# A three-stranded minibinder surface against a bacterial lysozyme

The starting design was an 89-residue minibinder that laid three β-strands across helical and loop residues of a bacterial lysozyme.

Target sequence: MKASNQLIVKIKEFEGLRLRAYRDSGGKPTIGYGHTLGVKMGQRITERQAEEMLEQDLWVAGRFPNTMKAIDTQGKYDAVVSFIFNLGVGNFKRSTLYRRILHHAPDRLIQAEFRRWVHSGGKVLPGLVKRREWEARRWVE

Starting binder sequence: GERELRRKAEEIARRARRLVERNRGKPPEEIIALVNELRKRAKRENPSIEKLSIPVFYDPEENTMKVFLQAIDSEGNLVFIKLEVPLSR

In silico complex, binder last:
């Protein structure tokens, strides 16, 4: 599977577009729609390049979900890819979310695990709450 | 500068396109490995490129190889080039 148009629209909404490199809340050089790999301060890109970088990053985020038999619908795929795009495949693999998916837990328990991942630096972030809620709902669509 | 980096990156991208086209009959994972060998050679041939990355993905819905080339020099200039190479025809 690959990212749906619905997921692409949502990632663009969550990340916003910046055509000049900036530092995110953790101080990491970032550009485009949340792209960080190889970014140095002072870099500039076009809107077309930002979209192509987003496509690459969604392909990368999709590598692991595409190996999982339990990810068998577009909604489940999109939810997990969004999670990995935001938090990394390492955090996903260590999560209770991943274990519940592997063991075919009821959807409500999987959705609850999506909703738990709302902290950064010990604080609940409203933007993360919105992302996790969309992912939880997307999981059953 | 940036113009020189772009010229080099565009040449490497043309080589990558031709490599994929010549190998259309092979499994996508073999094509991916071939592009990685091209990346290694191109990096050696272009020491002014500090970082060269060419991740490649297969899109089964389009039957197309998606090639993403990123080149960065020591001055921090960035060139990013996307290629789409259909595996049919």
């Amino acid at each position: 599977m690959k990212a749906s148009n619905q997921l692409i629209v949502k990632i663009k909404e969550f990340e916003g577009l910046r055509l000049r490199a900036y530092r995110d809340s953790g101080g990491k050089p970032t550009i485009g729609y949340g792209h960080t790999l190889g970014v140095k301060m002072g870099q500039r890109i076009t809107e077309r390049q930002a979209e192509e970088m987003l496509e690459q990053d969604l392909w990368v985020a999709g590598r692991f979900p595409n190996t999982m038999k339990a990810i068998d619908t577009q909604g489940k795929y999109d939810a997990v890819v969004s999670f990995i795009f935001n938090l990394g495949v390492g955090n996903f693999k260590r999560s209770t979310l991943y274990r519940r998916i592997l063991h075919h837990a009821p959807d409500r328990l999987i959705q609850a695990e999506f909703r738990r991942w709302v902290h950064s630096g010990g604080k609940v972030l409203p933007g993360l709450v919105k992302r996790r809620e969309w992912e939880a709902r997307r999981w059953v669509e | 500068g940036e113009r020189e980096l772009r010229r080099k990156a565009e040449e490497i991208a043309r080589r990558a396109r031709r490599l994929v086209e010549r190998n259309r009959g092979k499994p996508p994972e073999e094509i991916i490995a071939l592009v990685n060998e091209l990346r290694k050679r191109a990096k050696r041939e272009n020491p002014s490129i500090e970082k060269l990355s060419i991740p490649v993905f297969y899109d089964p819905e389009e039957n197309t190889m998606k090639v993403f080339l990123q080149a960065i020099d020591s001055e921090g200039n960035l060139v990013f080039i996307k290629l789409e190479v259909p595996l049919s025809r």

Binder Phe57, Phe68 and Phe80 covered the target helix between Glu52 and Arg63. Around them, binder Asp59, Glu61 and Glu62 formed salt bridges with target Lys2, binder Lys66 and Lys82 with target Glu55, and binder Glu50 with target Lys40. All structures and binding outcomes described here were predicted computationally, and none was measured. Each trial changed the best binder so far, termed the template.

## Trial 1

The variant p.Phe57Arg/p.Lys66Ala/p.Lys82Arg greatly underperformed the starting design in silico. It could not be placed reliably on the target. Binder Phe57 had rested against target Trp59, Val60 and Arg63, a poor setting, presumably, for another positive charge, while alanine could not maintain the salt bridge to target Glu55.

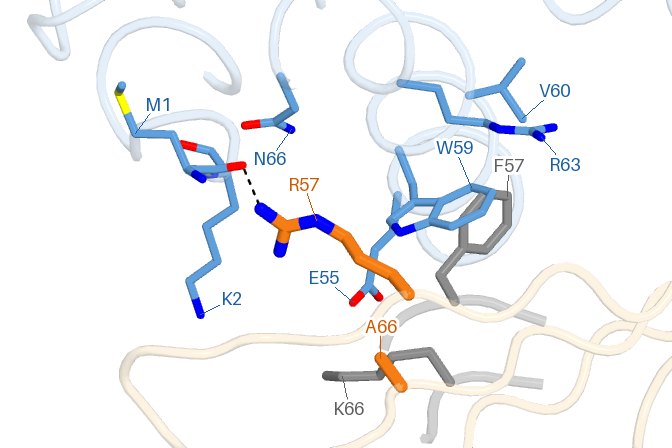
Changes p.Phe57Arg/p.Lys66Ala, with old side chains in gray, new ones in orange and target residues, including Glu55, Trp59 and Arg63, in blue. In every panel, a dashed line is a polar contact in that particular model; a bond that most other predictions lack is treated as absent in the text.

## Trial 2

With p.Tyr58Trp/p.Asp59Val/p.Phe68Pro/p.Gln70Val, predicted affinity decreased sharply. No dependable complex emerged. Proline removed a ring that had covered target Glu55, Gln56 and Trp59 and, lacking an amide hydrogen, may have disturbed the second strand. Valine could not reproduce the hydrogen bond from binder Gln70 to the target Leu37 backbone.

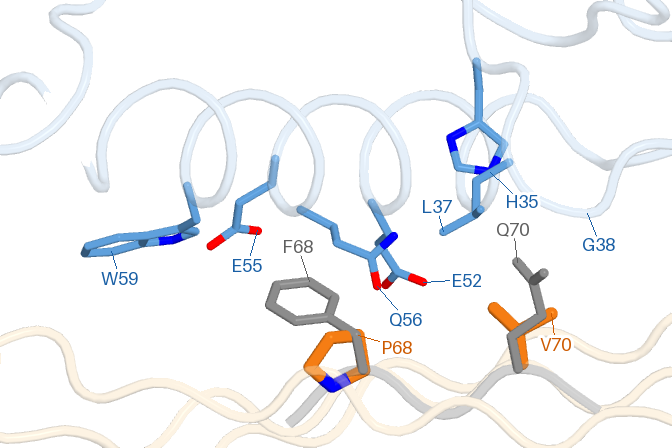
Changes p.Phe68Pro/p.Gln70Val, overlaid on the template pose near target Leu37, Gln56 and Trp59.

## Trial 3

The combination p.Asp59Tyr/p.Glu61Tyr/p.Phe68Gln/p.Lys82Arg was predicted to be severely damaging. Its binding mode was uncertain, but two acidic partners of target Lys2 had gone, and a polar amide stood in place of binder Phe68. Either loss could have contributed.

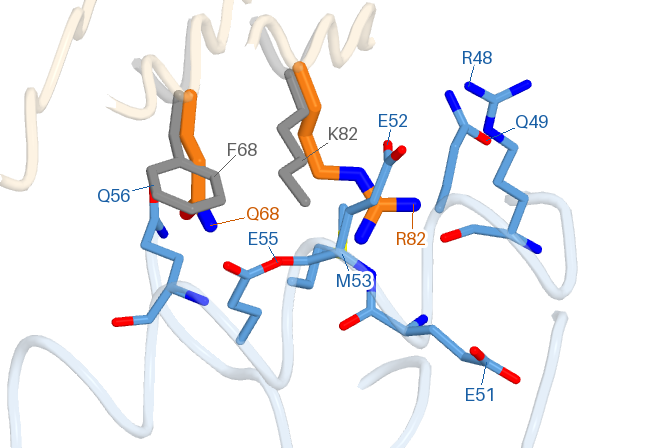
Changes p.Phe68Gln/p.Lys82Arg, overlaid on the template pose near target Glu52, Glu55 and Gln56.

## Trial 4

The pair p.Glu61Asp/p.Ile72Thr outperformed the starting design in silico and became the template. Both direct contacts loosened: the shorter Asp61 lost the salt bridge to target Lys2, and Thr72 only grazed target Gly38, against which isoleucine had packed. However, new hydrogen bonds joined binder Gln70 to target His35 and, through backbone, binder Asp73 to target Lys40. A better fit along this target loop may explain the gain.

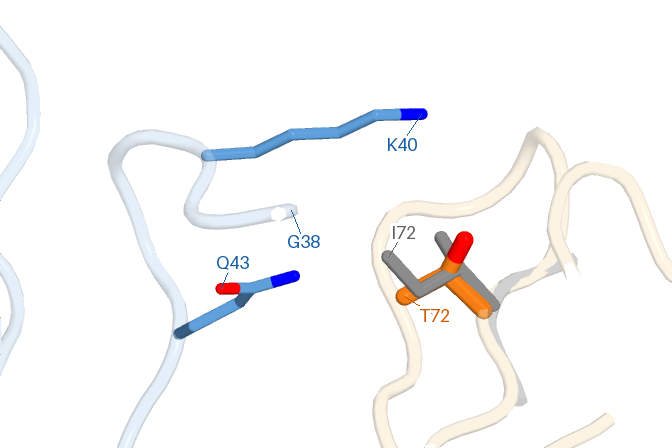
The change p.Ile72Thr beside target Gly38, Lys40 and Gln43.

## Trial 5

Introducing p.Pro55Asn/p.Glu62Leu/p.Phe80His/p.Lys82Gln was predicted to destabilize the complex greatly. The binder's position was left unresolved. The changes removed charged partners of target Lys2 and Glu55, and put a more polar ring where binder Phe80 had covered target Glu52, Met53 and Gln56.

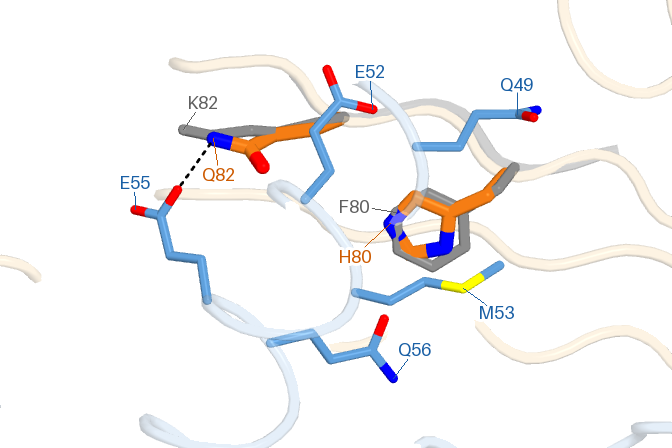
Changes p.Phe80His/p.Lys82Gln with target Glu52, Met53 and Glu55.

## Trial 6

Predicted affinity fell steeply with p.Asp59Asn/p.Phe68Tyr. Although both changes were conservative, no reliable arrangement was found. Asparagine lacked the charge that had paired with target Lys2, and the tyrosine hydroxyl may have been hard to accommodate against the target helix. The two effects could not be separated.

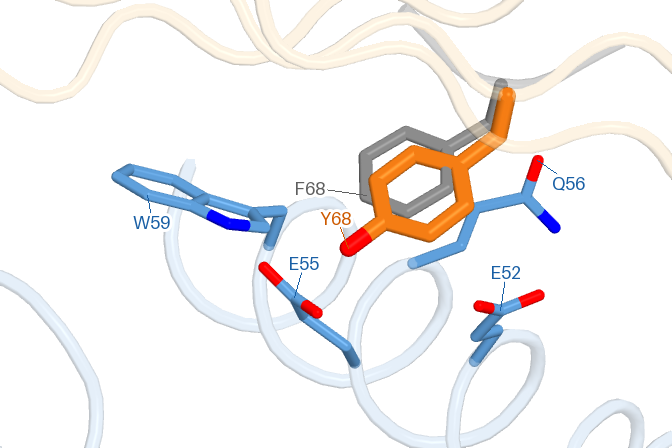
The change p.Phe68Tyr, overlaid on the template pose near target Glu55, Gln56 and Trp59.

## Trial 7

The set p.Arg22Glu/p.Lys51Gly/p.Ser53Thr/p.Pro55Leu was predicted to be advantageous and was carried forward. Binder Thr53 packed against target Leu37, which serine had only brushed. Leu55 kept proline's contact with target Gln56, and its backbone may have better suited a strand. Binder positions 22 and 51 made no persistent contact, and the backbone hydrogen bond to target Lys40 was lost.

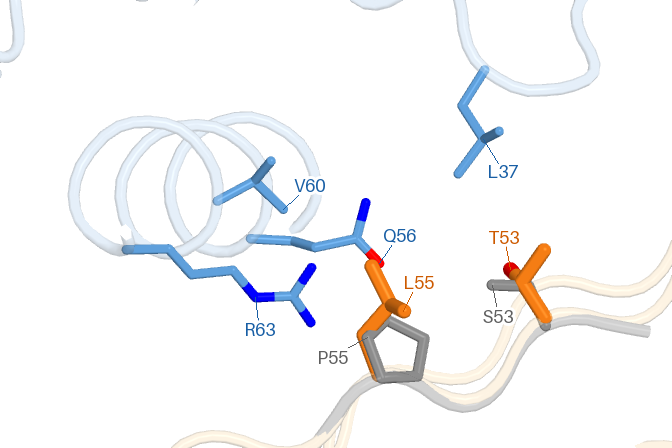
Changes p.Ser53Thr/p.Pro55Leu with target Leu37, Gln56 and Val60.

## Trial 8

The changes p.Lys8Val/p.Ile32Lys/p.Asn63Asp were predicted to be tolerated without benefit, so the template was retained. None of these positions steadily engaged the target before or after, consistent with the neutral result.

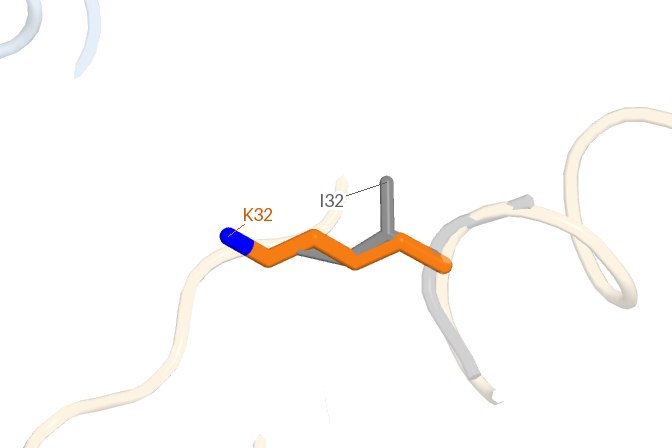
The change p.Ile32Lys, with no target residue near enough to be drawn.

## Trial 9

The variant p.Glu50Leu/p.Leu55Ile/p.Phe57Ile/p.Phe80His underperformed by a wide margin in silico. Leucine forfeited the salt bridge to target Lys40, and binder Ile57 reached target Trp59 but no longer Val60 or Arg63. Binder Ile55 gained contact with target Val60, and binder His80 hydrogen-bonded to target Gln56, but these additions apparently did not compensate.

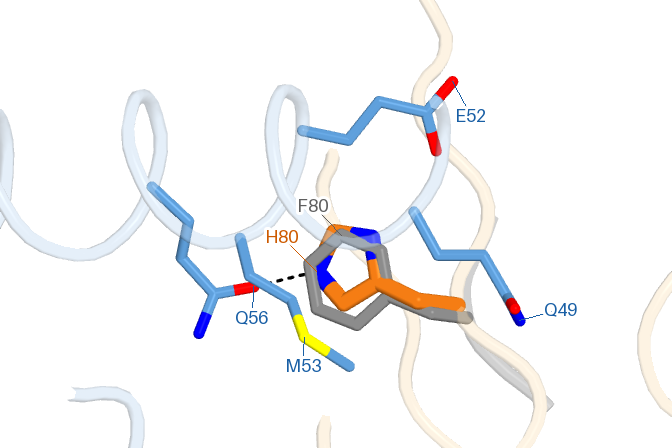
The change p.Phe80His among target Gln49, Glu52, Met53 and Gln56.

## Trial 10

A large decrease in predicted affinity followed p.Glu50Asn/p.Leu55Arg/p.Asp59Glu/p.Asp73Glu. Binder Arg55 brought a positive charge close to target Arg63, and Asn50 offered target Lys40 a hydrogen bond instead of a salt bridge. Binder Glu59 lost target Lys2 despite remaining acidic, suggesting that length mattered there as well as charge.

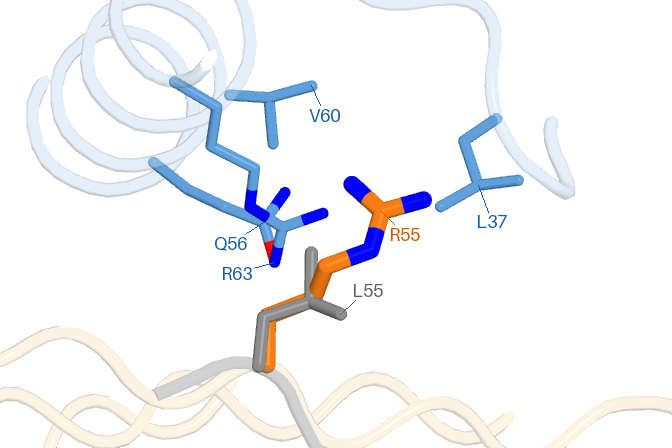
The change p.Leu55Arg near target Gln56, Val60 and Arg63.

## Trial 11

The pair p.Phe68Ala/p.Gln70Asp was predicted to be highly damaging. No credible docking remained. Alanine probably left a gap over the target helix, while the shorter, charged aspartate was unlikely to preserve glutamine's hydrogen bonds to target His35 and the Leu37 backbone.

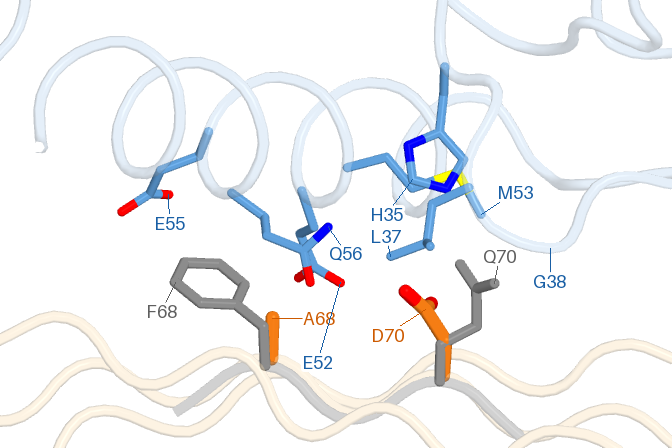
Changes p.Phe68Ala/p.Gln70Asp, overlaid on the template pose near target His35, Leu37 and Gln56.

## Trial 12

With p.Lys66Asn/p.Phe68Glu, the complex was predicted to be strongly destabilized. Its geometry could not be established. Target Glu55 had been met by this lysine and phenylalanine, so the changes plausibly replaced attraction and packing with repulsion between carboxylates.

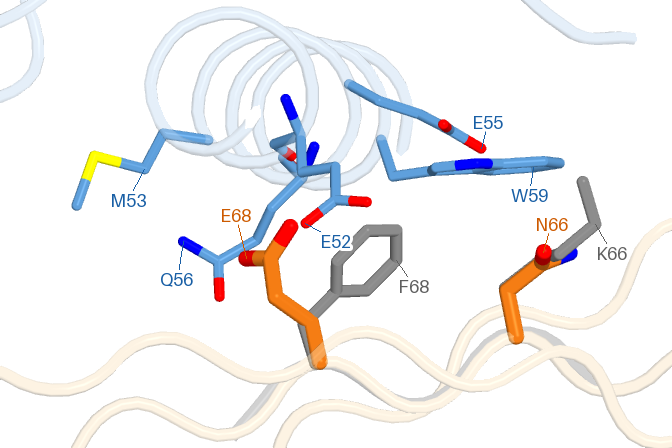
Changes p.Lys66Asn/p.Phe68Glu, overlaid on the template pose near target Glu55 and Trp59.

## Trial 13

Predicted affinity was essentially unchanged by p.Ser48Asp/p.Tyr58Phe, which was not adopted. Binder position 48 had no lasting target contact, and either ring at position 58 merely skimmed target Trp59, so the hydroxyl appeared dispensable.

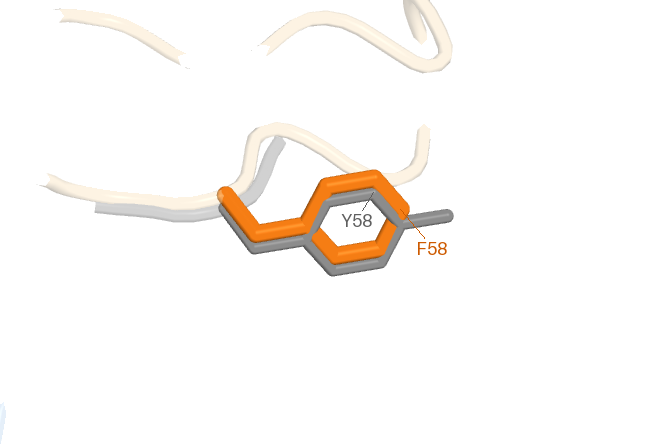
The change p.Tyr58Phe, with no target residue within drawing range.

## Trial 14

Predicted affinity increased with p.Arg39Gln/p.Thr53Ser/p.Pro60Glu, and this variant became the template. Binder Gln39 made no steady contact, Glu60 newly brushed target Met1, and restoring Ser53 loosened the packing against target Leu37. These contacts did not explain the gain, although they suggested that threonine had not been essential.

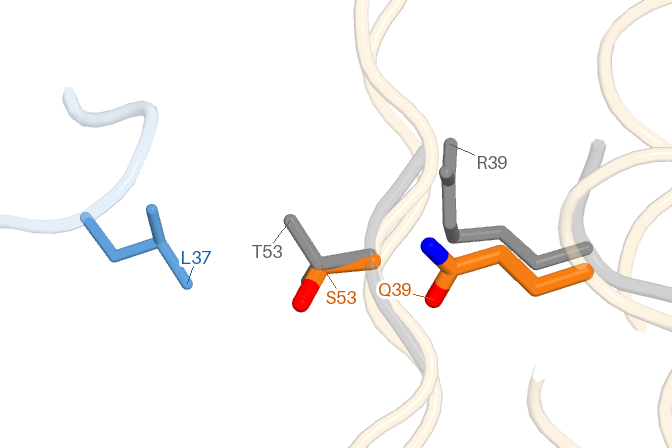
Changes p.Arg39Gln/p.Thr53Ser, shown with target Leu37.

## Trial 15

The set p.Glu50Tyr/p.Ser53Ala/p.Leu55Met/p.Phe80His heavily underperformed the new template in silico. It had no well-defined placement. As in trial 9, the acidic partner of target Lys40 was removed together with the phenylalanine over target Met53, so neither loss could be blamed alone.

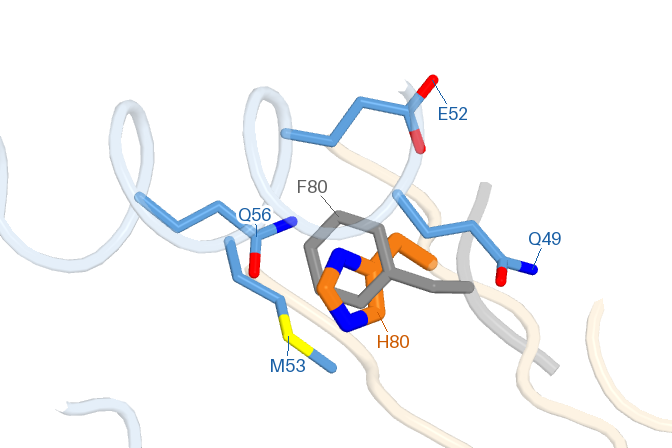
The change p.Phe80His with target Glu52, Met53 and Gln56.

## Trial 16

The changes p.Phe57Arg/p.Asp59Thr/p.Phe68Leu were predicted to be very damaging. No trustworthy complex was obtained. All three original residues had touched target Trp59, and the aspartate had also paired with target Lys2. Keeping binder position 68 hydrophobic was not sufficient in this setting.

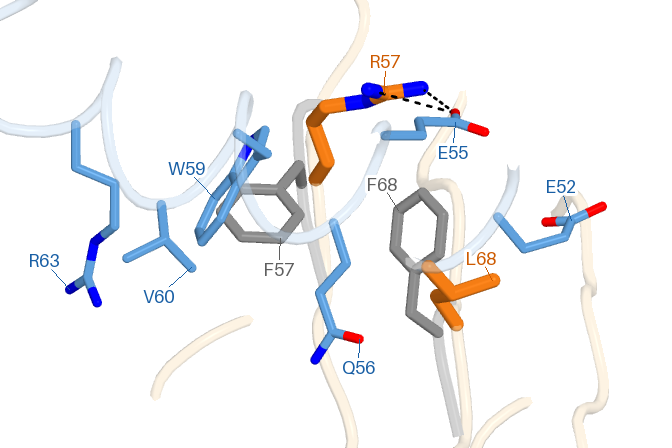
Changes p.Phe57Arg/p.Phe68Leu with target Gln56, Trp59 and Arg63.

## Trial 17

For p.Phe57Tyr/p.Lys66Ile/p.Phe68Asp/p.Gln70Val, predicted affinity dropped far below that of the template. The binder sat differently: its Tyr57 now met target Gln43, Gln49 and Met53, while its Val70 lay against target Trp59 and Val60. Losing the ring at binder position 68 and the salt bridge from Lys66 may have undermined the original arrangement.

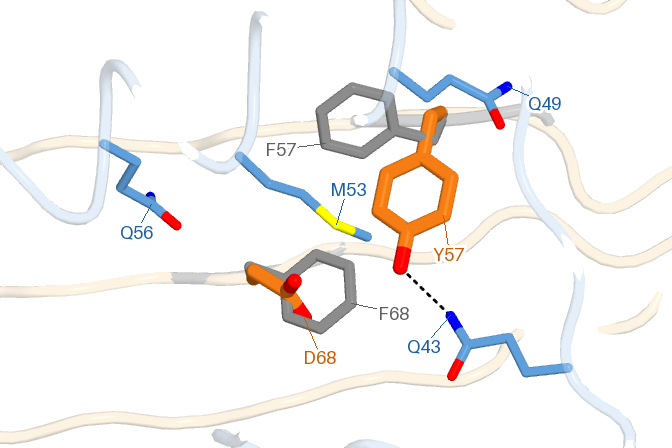
Changes p.Phe57Tyr/p.Phe68Asp near target Gln43, Met53 and Gln56, with the template overlaid on the new pose.

## The resulting design and the target's preferences

The best design came from trial 14 and greatly outperformed the starting design in silico. It carried p.Arg22Glu/p.Arg39Gln/p.Lys51Gly/p.Pro55Leu/p.Pro60Glu/p.Glu61Asp/p.Ile72Thr.

Final binder sequence: GERELRRKAEEIARRARRLVEENRGKPPEEIIALVNELQKRAKRENPSIEGLSILVFYDEDENTMKVFLQATDSEGNLVFIKLEVPLSR

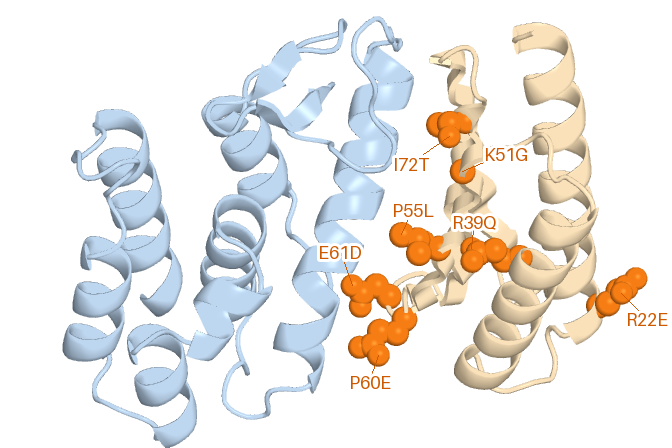
The final complex, with the target in pale blue, the binder in pale orange and side chains differing from the start as orange spheres.

The predictions favored keeping three binder phenylalanines: Phe57 against target Trp59, Val60 and Arg63; Phe68 against target Glu55, Gln56 and Trp59; and Phe80 against target Glu52, Met53 and Gln56. Flat, nonpolar rings probably suited this helix because they could cover both its hydrophobic residues and the aliphatic stems of its polar ones.

Around this core, the predictions favored complementary polar groups: binder Glu50 for target Lys40, binder Asp59 and Glu62 for target Lys2, binder Lys66 and Lys82 for target Glu55, and binder Gln70 for target His35 and the Leu37 backbone. Predicted gains came with changes outside the core, including leucine at binder position 55, aspartate at 61 and threonine at 72.

Because changes always came in groups, each preference remained an inference. Taken together, the predictions argued against replacing a core phenylalanine, even with another ring, altering the acids at binder positions 50 and 59, or adding like charges beside target Arg63 or Glu55.